User: What surface does this minibinder cover on its target, the bacterial toxin MazF?

Target: MSNSIPKRGEVWLVDLGYVAKVRPCLVISIPIEDDDRAVVTLVAHTTRPRDSRFEVNIEVRFLRPGVFDAQNLVTVPDVKLIKRLGVLTAEQLAQVEESVRFWLGLE

Starting binder: SLLEELAQLDPEADYSEAELKRLSAAAEEAQDTLEERLKAGISNEDPESQRYIQGLVKIYDIFYRASQAQ

Computed backbone of the complex, before any changes:
Amino acid sequence: MSNSIPKRGEVWLVDLGYVAKVRPCLVISIPIEDDDRAVVTLVAHTTRPRDSRFEVNIEVRFLRPGVFDAQNLVTVPDVKLIKRLGVLTAEQLAQVEESVRFWLGLE
Amino acid sequence: SLLEELAQLDPEADYSEAELKRLSAAAEEAQDTLEERLKAGISNEDPESQRYIQGLVKIYDIFYRASQAQ
Repeated sequence: MSNSIPKRGEVWLVDLGYVAKVRPCLVISIPIEDDDRAVVTLVAHTTRPRDSRFEVNIEVRFLRPGVFDAQNLVTVPDVKLIKRLGVLTAEQLAQVEESVRFWLGLE
Repeated sequence: SLLEELAQLDPEADYSEAELKRLSAAAEEAQDTLEERLKAGISNEDPESQRYIQGLVKIYDIFYRASQAQ
């Protein structure tokens, strides 16, 4: 657990099960501690955008061209994370976070 | 086949731009195949589904390595 705790800004390949495909997802939750539930909150990446105002189109060199879908915000058990694919820059992460805050009606 | 191609990928090798584009298409095909298998009732824990997933892991390792070289 300590060597593989997902951190904010990391992009992982995730098994989202029957409701979604196996796809890259951005970790937006803070690292869990021992007393926390073993879950992680993610924003899914898609290569099939729908031109939504909640889709974040940023160029990520280690991913296929696509968007982060701020409306596809999911919390899964951490065992669903398959492999870390890379890490977003602080600027890239901030862009996704802004869209998530907007979608959720948060400041 | 796609599974044979994925199994033979070397994530440590150098890939040209043309090869990376083919790997992007292979990744899309693997993701679509996994989706079709789920719709048919085949869990991602199925051994053959896991072969597609490991192929995706290799392809994204290749993408990451290529992004660091440029």

Reply: It covers several strands and neighbouring loops, mainly using its second and third helices. The target offers hydrophobic side chains there, including Val22, Phe62 and Ile82, alongside positively charged Lys21, Arg48 and Arg64. All structures and binding changes discussed here are computed predictions, with no measurement behind them.

User: What does E35W+L56R do as a first step?

Reply: Binder Glu35 rests against target Lys21, and binder Leu56 against target Val22. The variant is inferior by the score to the start, which remains the parent, the design on which substitutions are made. No reliable pose emerges, but placing a charge beside hydrophobic valine may contribute.

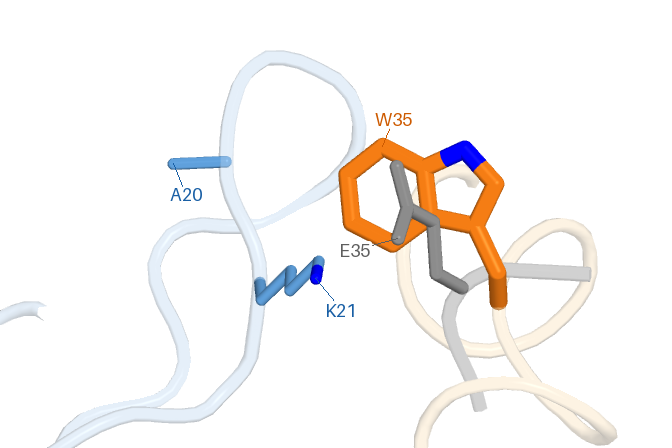
E35W overlaid on the parent's pose near target Ala20 and Lys21, with the old side chain gray, the new one orange and target residues blue. The close-ups each come from a single predicted structure, whose polar contacts are dashed; the text follows the consensus of the predictions, so the two can differ.

User: What about Y60W?

Reply: Binder Tyr60 sits among target Leu13, Pro24, Leu63 and Leu85. Tryptophan is expected to make a weaker binder. Its placement is uncertain; the larger ring may fit this patch poorly.

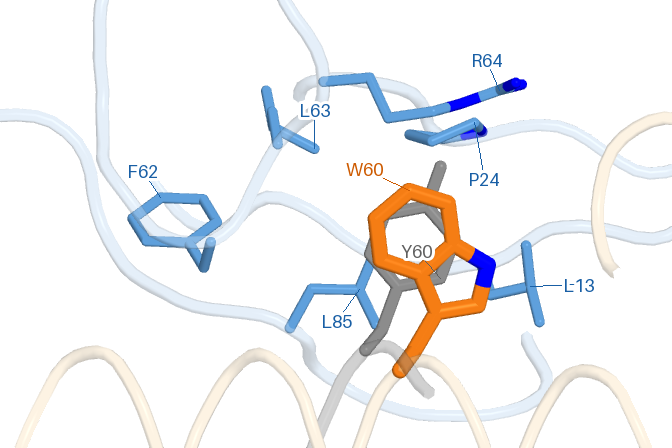
Y60W among target Leu13, Pro24, Leu63 and Leu85.

User: And G41F+F63W?

Reply: Binder Gly41, in a loop, has no steady contact, while binder Phe63 lies against target Phe62 and Arg64. By the score, this pair is inferior. The complex is not confidently modelled, and added bulk at either site could be responsible.

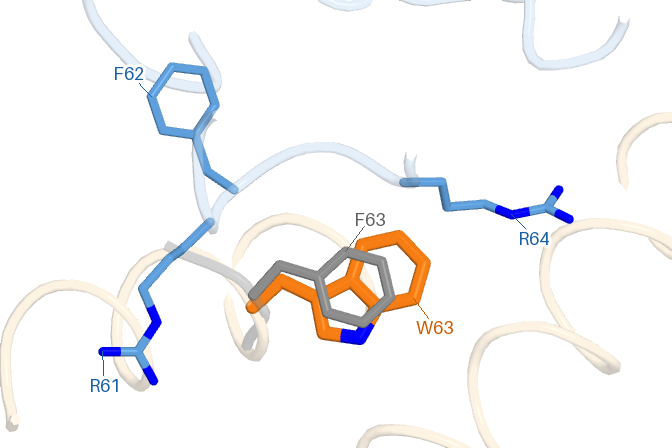
F63W beside target Arg61, Phe62 and Arg64.

User: What happens with E28Q+L38Q?

Reply: On the binder's second helix, Glu28 forms salt bridges with target Arg48 and Arg64, and Leu38 touches target Tyr18. This variant is expected to be a much stronger binder and becomes the parent. Its Gln28 hydrogen-bonds to target Thr47 and Arg64 and lies against the latter, while its Gln38 meets target Ala20. Binder Asp32 loses its bridge to target Lys21, and binder Tyr60 its contact with target Leu13. An amide both donates and accepts hydrogen bonds, which may suit position 28, though this step cannot separate the substitutions.

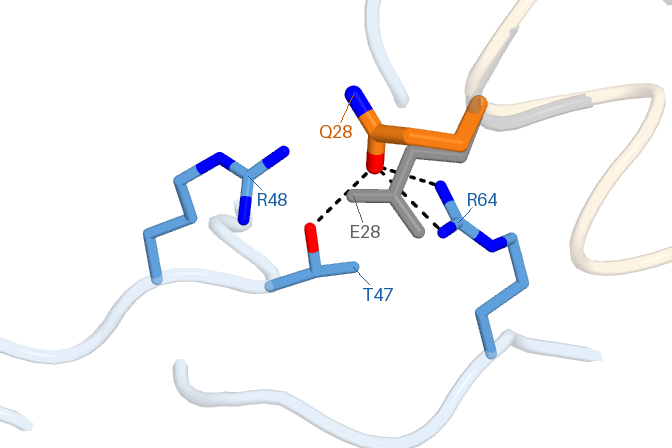
E28Q beside target Thr47, Arg48 and Arg64.

User: How does N44F+Y60R fare?

Reply: Binder Asn44 hydrogen-bonds to target Asp15, and binder Tyr60 now touches target Pro24, Leu63, Arg64 and Leu85. The result is far inferior by the score, with no dependable pose. Phenylalanine cannot keep that hydrogen bond, and arginine brings charge to a largely hydrophobic patch; either could matter.

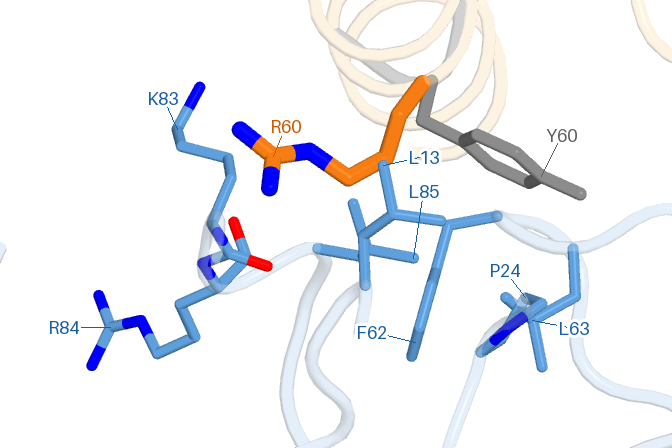
Y60R overlaid on the parent's pose near target Pro24, Leu63 and Leu85.

User: What about Q28E alone?

Reply: Binder Gln28 hydrogen-bonds to target Thr47 and Arg64. Restoring glutamate is expected to give a much weaker binder. It bridges to target Arg48 and Arg64 again but loses the threonine bond. This isolates position 28 and suggests that neutral hydrogen bonding suits it better than charge pairing.

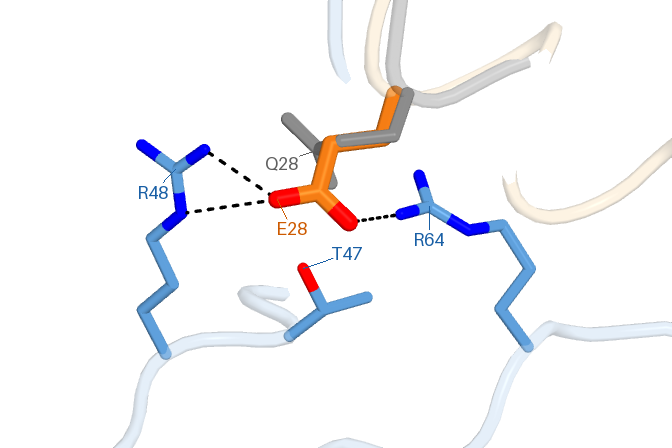
Q28E beside target Thr47, Arg48 and Arg64.

User: And L56I?

Reply: Binder Leu56, on the third helix, only grazes target Leu13 and Val22. Isoleucine is far inferior by the score. It settles against target Leu13, so the contacts do not explain the loss. Its branching near the backbone may suit the helix less well.

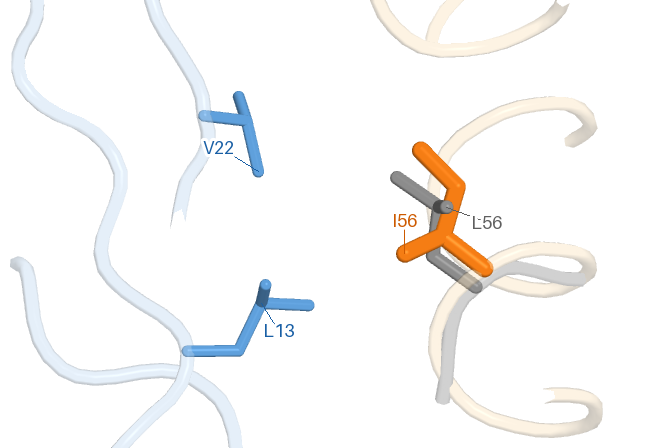
L56I near target Leu13 and Val22.

User: What does Q28E+Y60F give?

Reply: Binder Gln28 bonds to target Thr47 and Arg64, and binder Tyr60 occupies the patch around target Pro24. A much weaker binder is expected, and its pose is uncertain. Q28E was already costly alone, so this says little about the tyrosine's hydroxyl.

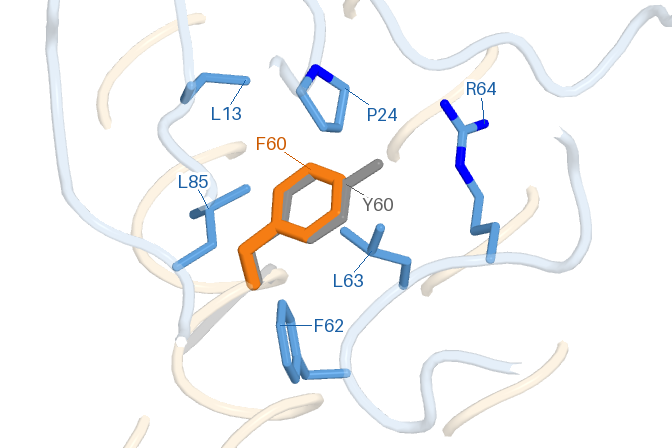
Y60F among target Pro24, Leu63, Arg64 and Leu85.

User: And Q28D+D61Q?

Reply: Binder Gln28 reaches target Thr47 and Arg64, whereas binder Asp61 just brushes target Lys83. By the score, the variant is far inferior. It cannot be placed reliably. Aspartate may be too short to replace glutamine and lacks its hydrogen-bond donor, but D61Q could also contribute.

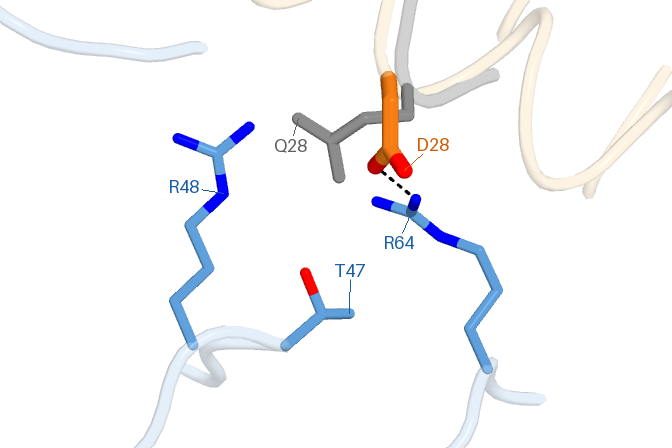
Q28D beside target Thr47, Arg48 and Arg64.

User: What about Q28W+K39F?

Reply: This replaces the same glutamine along with binder Lys39, which hardly reaches target Ala20. The design is expected to be a far weaker binder. No trustworthy pose shows why, though tryptophan could crowd the polar site where the amide fits.

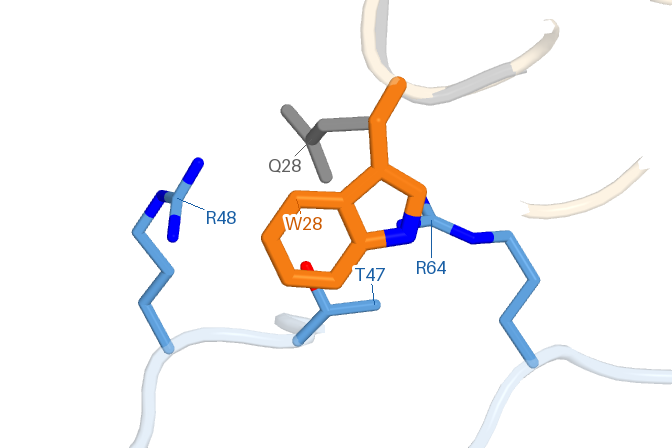
Q28W overlaid on the parent's pose near target Thr47, Arg48 and Arg64.

User: How does Q31E fare?

Reply: Binder Gln31, on the second helix, hydrogen-bonds to target Arg64 and the backbone of target Val22. Glutamate is superior by the score, and this variant becomes the parent. The new Glu31 forms a salt bridge with target Arg64, while binder Glu35 stops packing against target Lys21. Charge pairing seems to pay here, unlike at position 28, one helical turn away.

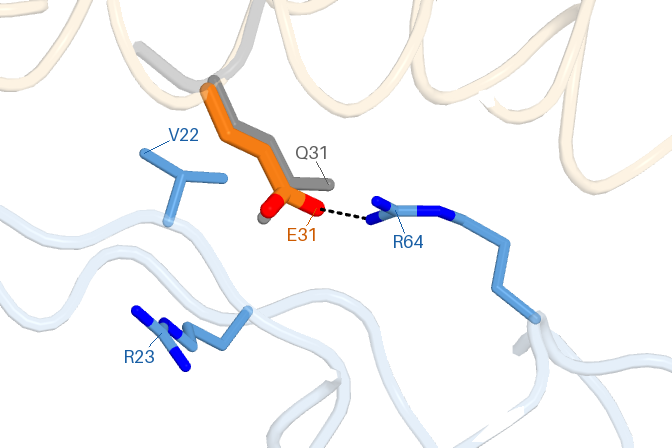
Q31E near target Val22, Arg23 and Arg64.

User: What does Q38A+S67E do?

Reply: Binder Gln38 touches target Ala20, and binder Ser67 touches target Arg61 and Phe62. This step is expected to yield a much weaker binder. The alanine still meets target Ala20, but the glutamate retains only target Arg61. Binder Glu35 also loses its contact with target Ala20 and trades a salt bridge to target Lys21 for simple packing. These losses may matter, though neither substitution is isolated.

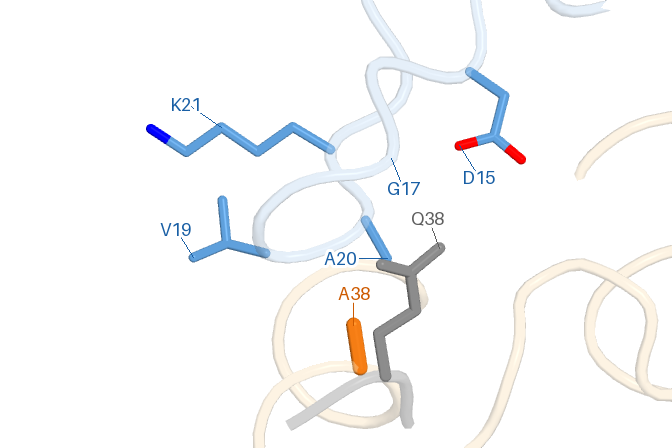
Q38A near target Gly17, Ala20 and Lys21.

User: And Q28E+Y64F?

Reply: Binder Gln28 still bonds to target Thr47 and Arg64, and binder Tyr64 lies against target Phe62 and Gly86. The pair is inferior by the score. Phenylalanine keeps those contacts, and binder Gln38 gains a hydrogen bond to the backbone of target Gly17. Glutamate again exchanges the threonine bond for salt bridges, making it the likelier cause given its effect alone.

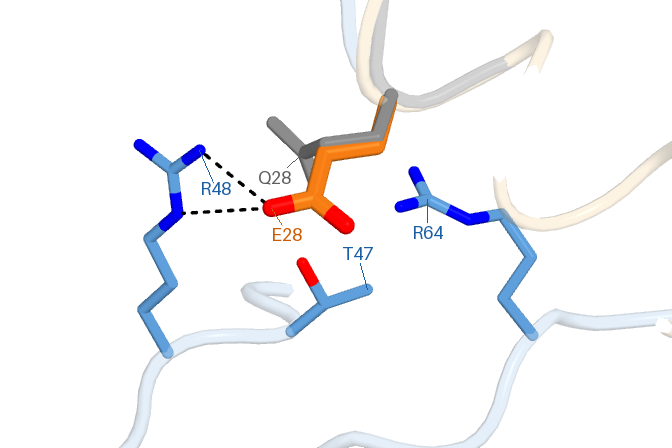
Q28E beside target Thr47, Arg48 and Arg64.

User: What happens with I53W?

Reply: Binder Ile53, on the third helix, rests against target Ile82. With tryptophan, a much weaker binder is expected. The pose is unresolved, but a large, rigid ring may not fit where the isoleucines meet.

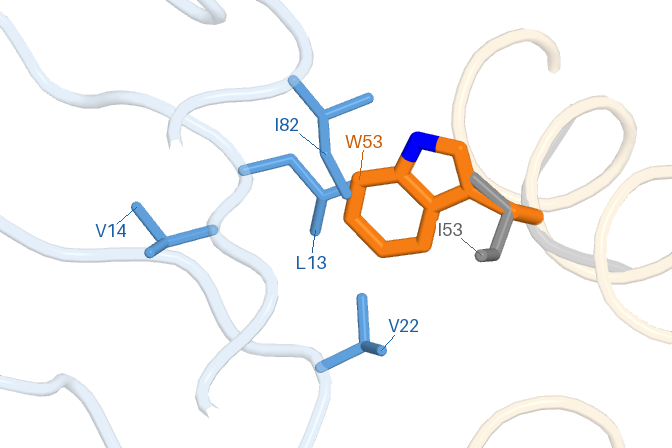
I53W overlaid on the parent's pose near target Leu13, Val22 and Ile82.

User: What about E31H?

Reply: Binder Glu31 pairs with target Arg64. Histidine is far inferior by the score. It hydrogen-bonds to target Arg23 and the backbone of target Val22, but the salt bridge is gone. Binder Tyr60 also loses target Arg64, and binder Glu35 and Gln38 leave target Ala20 while gaining other contacts. The new interactions apparently cannot make up the difference.

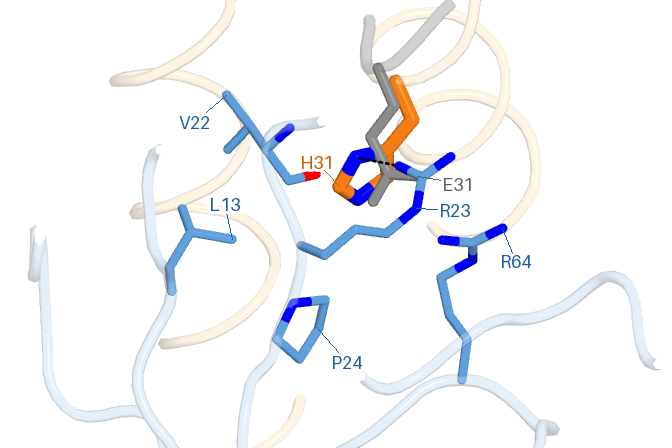
E31H near target Val22, Arg23 and Arg64.

User: And E31Q+F63L?

Reply: Binder Glu31 bridges to target Arg64, and binder Phe63 lies against target Phe62 and Arg64. This variant is expected to be a far weaker binder. Glutamine recovers its earlier hydrogen bonds, while leucine only skims the target loop from Arg61 to Arg64. Undoing Q31E probably costs something, and looser packing may add to it.

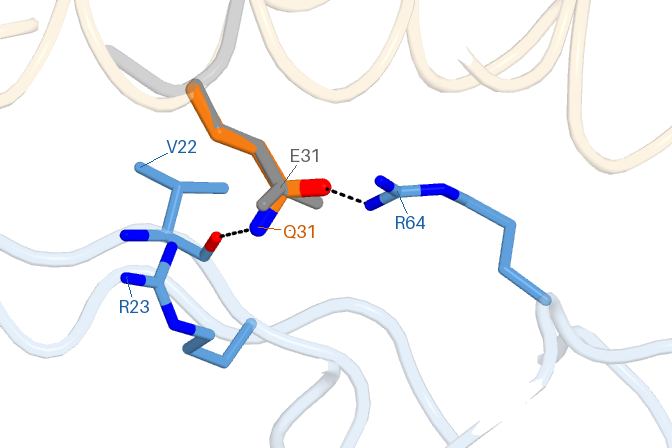
E31Q near target Val22, Arg23 and Arg64.

User: What does E31W+N44H give?

Reply: Binder Glu31 pairs with target Arg64, and binder Asn44 hydrogen-bonds to target Asp15. By the score, the result is far inferior. Without a reliable pose the cause is unclear, although tryptophan cannot form the salt bridge and histidine may disturb the loop contact.

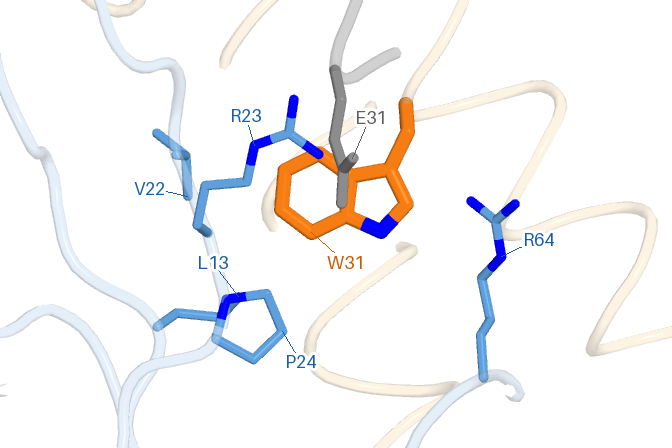
E31W near target Val22, Pro24 and Arg64.

User: Which design is best overall?

Reply: The one carrying E28Q+Q31E+L38Q. It has a confidently modelled interface and is expected to be a much stronger binder than the start.

Final binder: SLLEELAQLDPEADYSEAELKRLSAAAQEAEDTLEERQKAGISNEDPESQRYIQGLVKIYDIFYRASQAQ

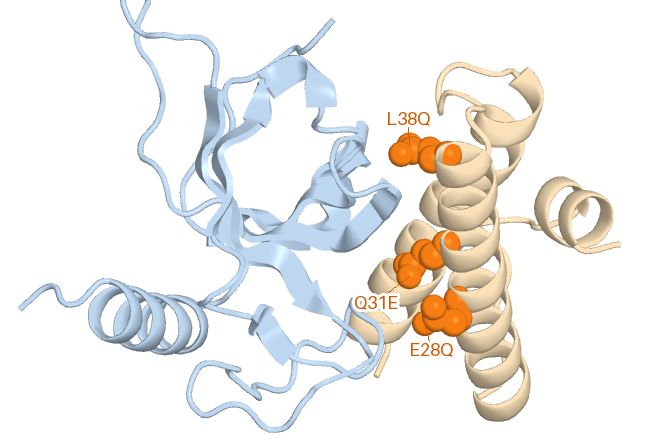
The final complex, with the target pale blue, the binder pale orange and the side chains from E28Q+Q31E+L38Q as orange spheres.

User: What does this target want from a binder?

Reply: The predictions favor a specific polar arrangement around target Arg64: a neutral glutamine at binder position 28, which also reaches target Thr47, and a glutamate at position 31 for the salt bridge. Single substitutions support both choices. Nearby, binder Asp32 and Glu35 pair with target Arg48 and Lys21, and binder Asn44 bonds to target Asp15. Binder Gln38 meets target Ala20, though its own contribution is never isolated.

Elsewhere, they favor keeping the hydrophobic contacts. Binder Leu34, Ile53 and Val57 meet target Val22, Ile82 and Lys83, while the binder's aromatic Tyr60, Phe63 and Tyr64 cover the region around target Pro24, Phe62 and Leu85. Leucine is preferred to isoleucine at binder position 56.

They disfavor an acid at binder position 28 despite the nearby arginines, losing the acid at 31, and tryptophan at 53 or 60. Every variant that adds a tryptophan falls behind its parent, although most also carry another substitution.